Side-chain changes in an antibody Fv against a bacterial DUF4160 protein

We start with an antibody Fv, modelled against a bacterial DUF4160 domain-containing protein, with its heavy chain making most of the contact. All the complexes here are computed, and the binding outcomes are predictions drawn from them rather than measurements.

Here is the target: MPKLYEYFGLIVLFYSNEHEPIHVHGKYQGAESKAEIIIDNGEIADIHYFSLRGKRPMDSKKLKDFKIIVEYFAEEIVQSWIDYFVLHKPVATTKNTQKIRQV

And here is the starting design: VH: EVQLVQSGAEVKKPGSSVKVSCKASGGLFKTYLYSWVRQAPGQGLEWMGVIDPLIDNTNYAQKFQGRVTITADESTSTAYMELSSLRSEDTAVYYCARVRRQSYRMQYWGQGTLVTVSS VL: NFMLTQPHSVSESPGKTVTISCTRSSGSIGSNYVQWYQQRPGSAPTTVIYENSKRASGVPDRFSGSIDSSSNSASLTISGLKTEDEADYYCQSYDDSTKHYVFGGGTKLTVL

Numbering runs sequentially along each chain, with no antibody scheme, and the binder's residues are labelled heavy or light.

The Fv sits across three parts of the target. Along a strand, heavy L28 makes a backbone hydrogen bond with target I44, and heavy R98 pairs with target E43. On a helical stretch, heavy K30 and R100 form salt bridges with target E71 and E75 respectively, while heavy L54 and R101 rest against target Y72. At the target's C-terminal tail, CDR-H2 gathers around target V103, and light D96 pairs with target R101. This design is our first baseline, and each mutant is compared with the best design so far.

We begin with heavy D52V, which is predicted to leave the binder less able to bind the target. The CDR-H2 aspartate lies against target V103, whereas valine leans on target Y72. New contacts form along the helical stretch, but light K99 also lets go of V103, so the cost may lie at the tail. We keep the aspartate.

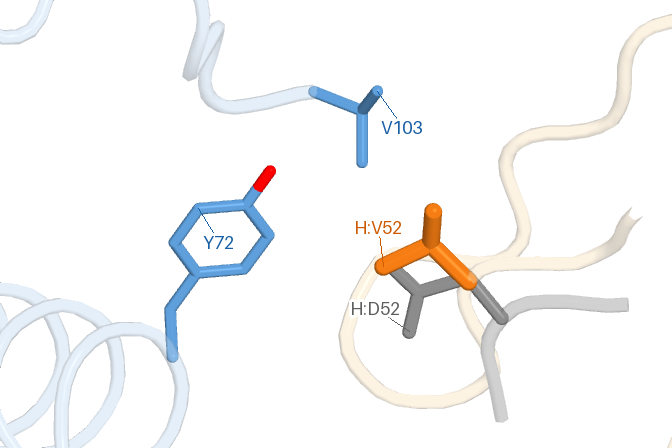
Heavy D52V beside target Y72 and V103, with the old side chain in gray, the new one in orange and target residues in blue. Only one of the repeated predictions is pictured each time, with dashes for its possible hydrogen bonds; the discussion ignores those that don't recur across predictions.

The heavy Y104D form of the binder is expected to grip the target about as tightly as the baseline. This CDR-H3 tyrosine only grazes target R101, and aspartate makes a salt bridge with it. An exposed charge pair may gain little over the water it displaces, and the change is set aside.

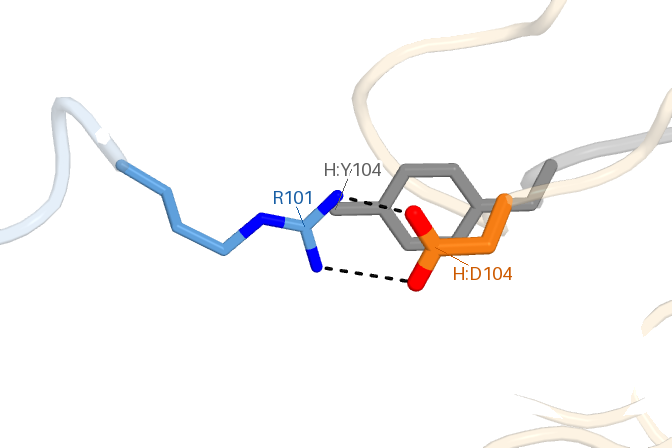
Heavy Y104D beside target R101.

Measured against the baseline only in prediction, heavy L28F leaves affinity about level. In CDR-H1, phenylalanine keeps the backbone hydrogen bond to target I44 and still touches target D46 and I47, while trading packing against I44 for target E71. That looks like an even exchange, and leucine stays.

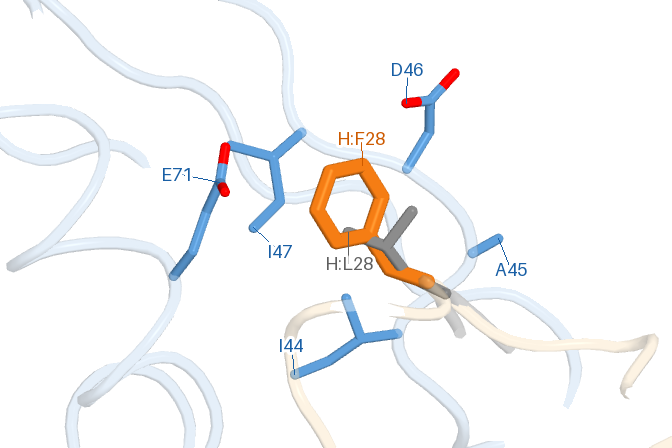
Heavy L28F with target I44, D46, I47 and E71.

It seems from the modelling that heavy R100F binds less strongly than the baseline. Phenylalanine in CDR-H3 still lies against target E75 but cannot replace the arginine's salt bridge. Heavy Y32 also loses its packing against E75, and heavy R98 its bridge to target E43. This acidic patch probably wants a positive partner, so we keep arginine.

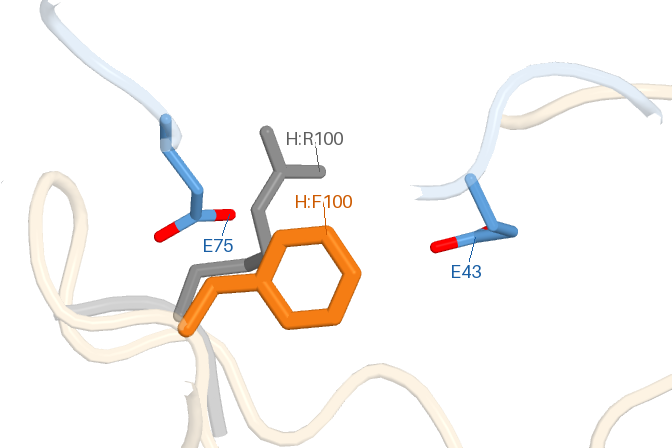
Heavy R100F with target E43 and E75.

The heavy Y108K mutant is predicted to be about as able to bind as the baseline. The tyrosine, at the end of CDR-H3, hydrogen bonds to target E43, while lysine finds no lasting partner despite its complementary charge. That hydrogen bond appears to contribute little, and the baseline stands.

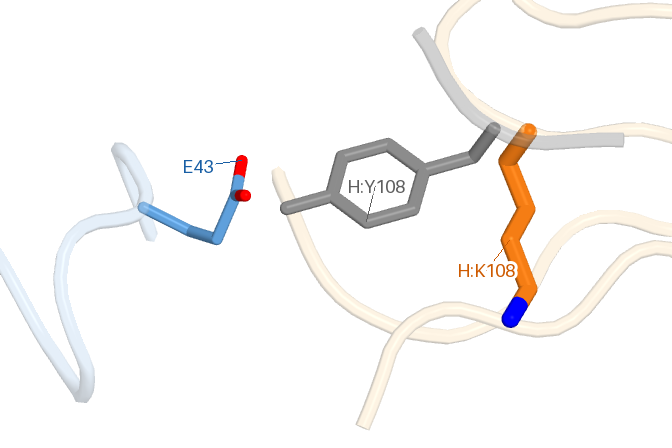
Heavy Y108K beside target E43.

The heavy D52K form grips the target less tightly in the prediction. Lysine gives up the aspartate's contact with target V103 and settles on nothing else, and light K99 again leaves V103. A new salt bridge from heavy R101 to target E76 apparently does not compensate, so aspartate remains.

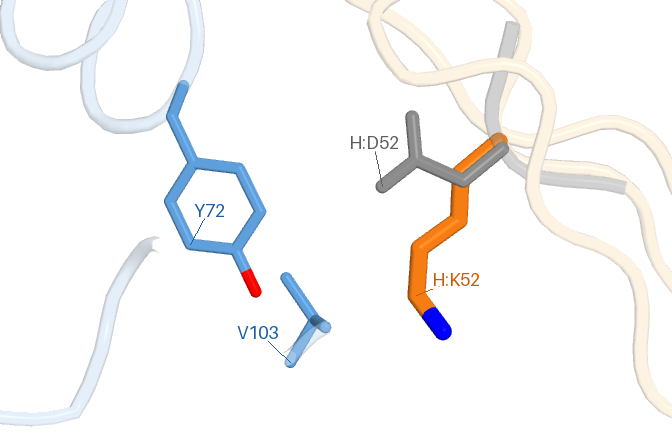
Heavy D52K with target Y72 and V103.

Relative to the baseline, heavy T31I raises predicted affinity. The CDR-H1 threonine only brushes target I44, E71, A74 and E75, whereas isoleucine packs against I44, E71 and A74. The likely reason is that a larger, nonpolar side chain fills the space where strand meets helix, while keeping threonine's branched shape near the backbone. We carry this change forward in a new baseline.

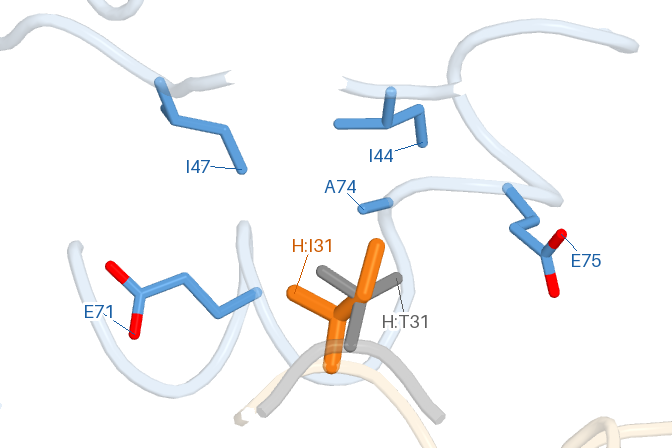
Heavy T31I among target I44, I47, E71, A74 and E75.

Heavy D52P appears, in the models, to bind less strongly than this new baseline. Here the aspartate only skims target Y72, and proline has no stable contact. Neighbouring residues actually gain contacts, so the interface does not readily explain the result. Since valine, lysine and proline all fare worse, aspartate may help shape CDR-H2, and we leave it in place.

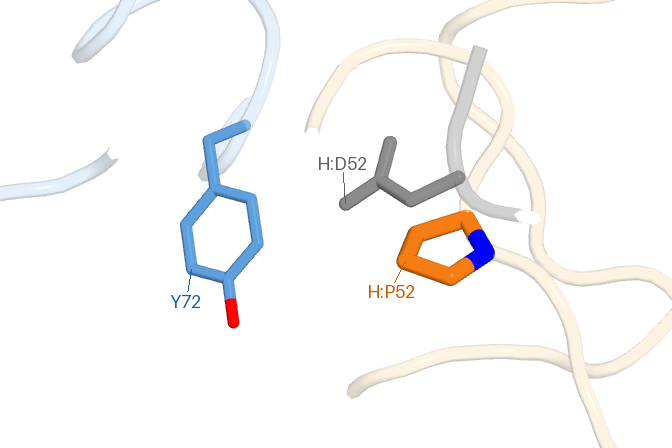
Heavy D52P beside target Y72.

The heavy I55L change is expected to leave the binder better able to bind. Isoleucine at this CDR-H2 position hardly reaches target R101. Leucine settles against target Y72, and heavy L33 picks up contact with target V103. The two side chains are the same size, so moving the branch point outward probably gives a better fit to the aromatic ring. This change joins heavy T31I in the baseline.

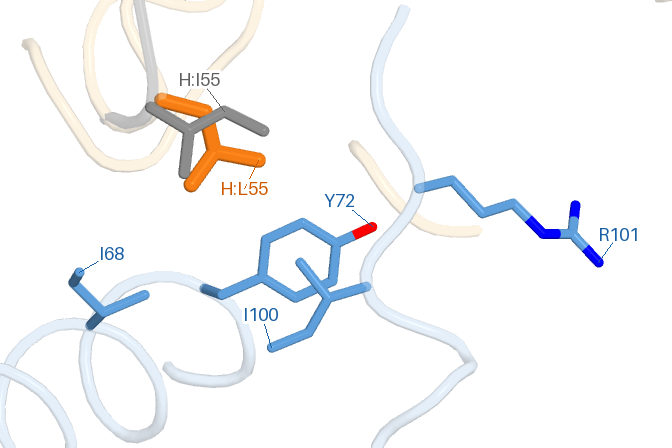
Heavy I55L with target I68, Y72, I100 and R101.

Next door, the heavy L54F form is predicted to grip the target far less tightly. Leucine lies against target E71 and Y72, while phenylalanine keeps E71 but exchanges Y72 for target I68. The rigid ring may be too bulky to take leucine's place beside Y72, which suggests that shape matters here as well as hydrophobicity. Leucine stays.

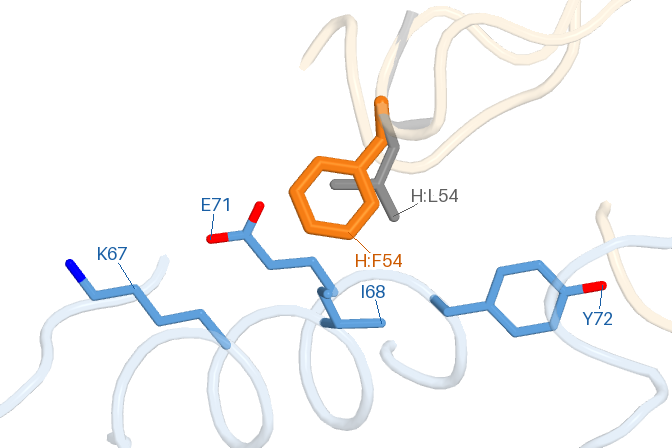
Heavy L54F with target K67, I68, E71 and Y72.

Heavy N59R keeps computed affinity near the baseline. Either side chain at this CDR-H2 position touches target V103. Around it, heavy N57 gains contact with V103 as heavy D52 and light K99 lose theirs, and light D96 loses its salt bridge to target R101. The tail seems to tolerate this reshuffling, but we do not take up the change.

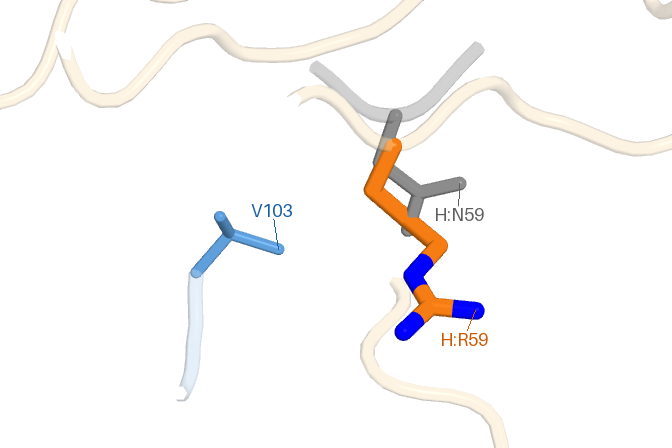
Heavy N59R beside target V103.

The modelling suggests that heavy R101N binds far less strongly than the baseline. The CDR-H3 arginine lies against target Y72, and the shorter asparagine replaces that packing with a hydrogen bond to the Y72 backbone. Heavy I31 also loses target A74, heavy Y32 its hydrogen bond to target E43, and heavy L33 its contact with target V103. Arginine's long chain and flat, charged tip suit an aromatic ring, and may help seat the wider interface. We keep it.

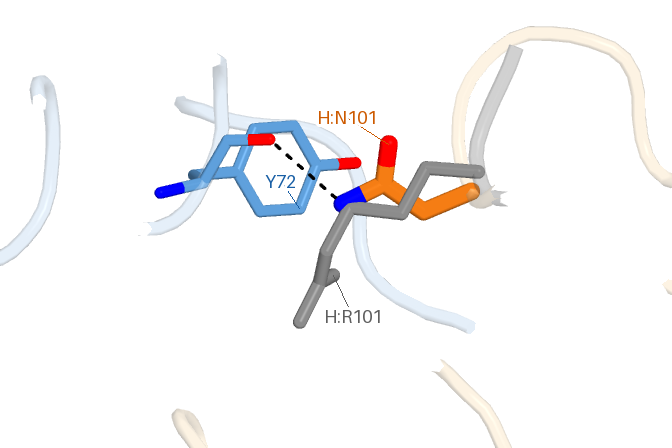
Heavy R101N beside target Y72.

The heavy Q102R change is predicted to leave the binder about as able to bind as before. Glutamine in CDR-H3 touches target E76 and hydrogen bonds to it. Arginine forms a salt bridge there, and reaches target Y72 with both packing and a hydrogen bond to its backbone. The added contacts bring no clear benefit, perhaps because ordering a flexible side chain has a cost, and glutamine remains.

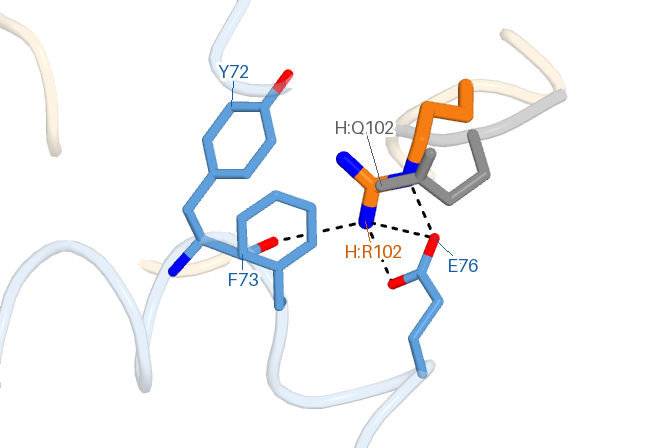
Heavy Q102R with target Y72, F73 and E76.

The heavy R100K form is expected to hold the target about as tightly as the baseline. Lysine preserves both the packing and the salt bridge with target E75, although heavy Y32 loses a hydrogen bond to that glutamate. Set beside the phenylalanine mutant, this suggests that positive charge matters more here than which residue supplies it. The baseline keeps arginine.

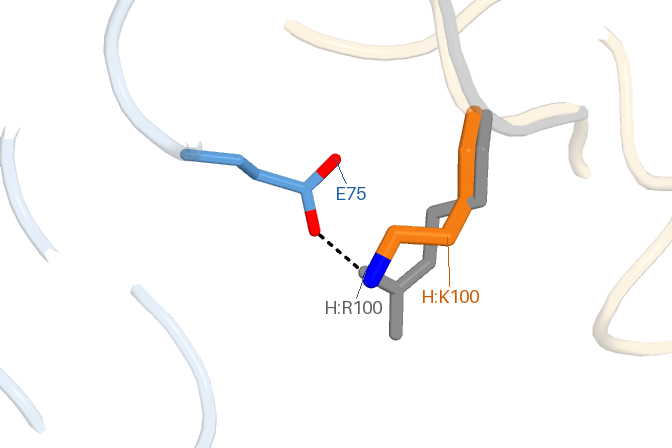
Heavy R100K beside target E75.

On the other chain, light D96Q leaves predicted affinity close to the baseline. The CDR-L3 aspartate forms a salt bridge with target R101, and glutamine makes no persistent contact. Losing a bridge to this arginine seems to matter as little as adding one did with heavy Y104D. The change is not carried forward.

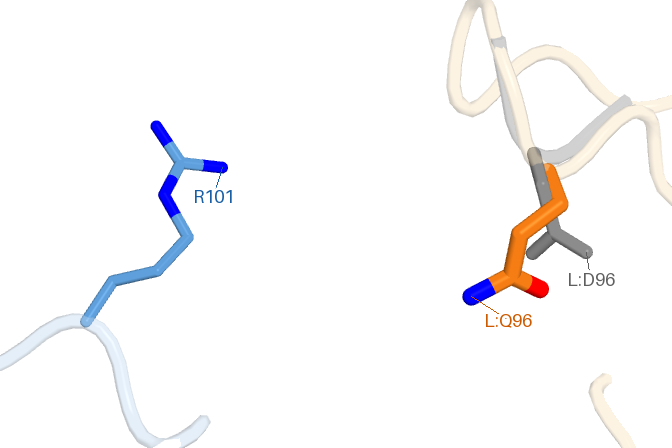
Light D96Q beside target R101.

The best design of the series therefore carries heavy T31I and heavy I55L. It is predicted to bind far better than the starting design, and its interface is modelled with confidence.

Here is its sequence: VH: EVQLVQSGAEVKKPGSSVKVSCKASGGLFKIYLYSWVRQAPGQGLEWMGVIDPLLDNTNYAQKFQGRVTITADESTSTAYMELSSLRSEDTAVYYCARVRRQSYRMQYWGQGTLVTVSS VL: NFMLTQPHSVSESPGKTVTISCTRSSGSIGSNYVQWYQQRPGSAPTTVIYENSKRASGVPDRFSGSIDSSSNSASLTISGLKTEDEADYYCQSYDDSTKHYVFGGGTKLTVL

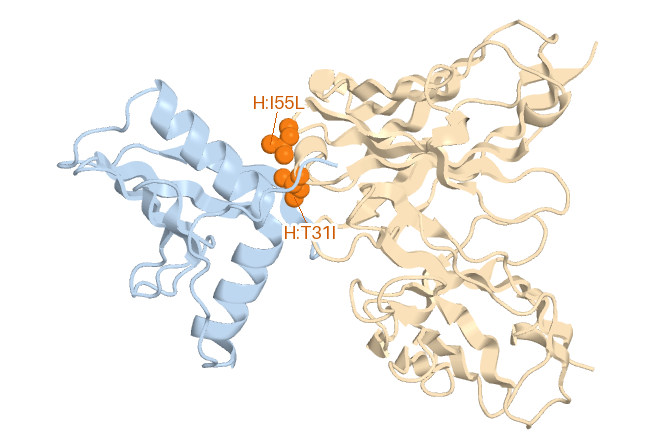
The whole final complex, with the target in pale blue, the binder in pale orange and the side chains changed by heavy T31I and I55L as orange spheres.

So what does this target want from a binder? The predictions favor well-fitted packing on its helical stretch and the neighbouring strand. That means isoleucine at heavy 31 against target I44, E71 and A74, and leucines at heavy 54 and 55 together with arginine at heavy 101 around target Y72. They also favor a positive side chain at heavy 100 for target E75, where arginine and lysine both serve, and aspartate at heavy 52 over every replacement tried. The best design retains the backbone hydrogen bond from heavy 28 to target I44 and the salt bridges of heavy K30 and R98, though no mutant isolates their worth.

The things to avoid, by these predictions, are phenylalanine at heavy 54 or 100, a short polar residue such as asparagine at heavy 101, and valine, lysine or proline at heavy 52. Extra salt bridges to target E76 or R101 bring no clear advantage, and the predicted gains come from aliphatic side chains shaped to fit against the helical stretch.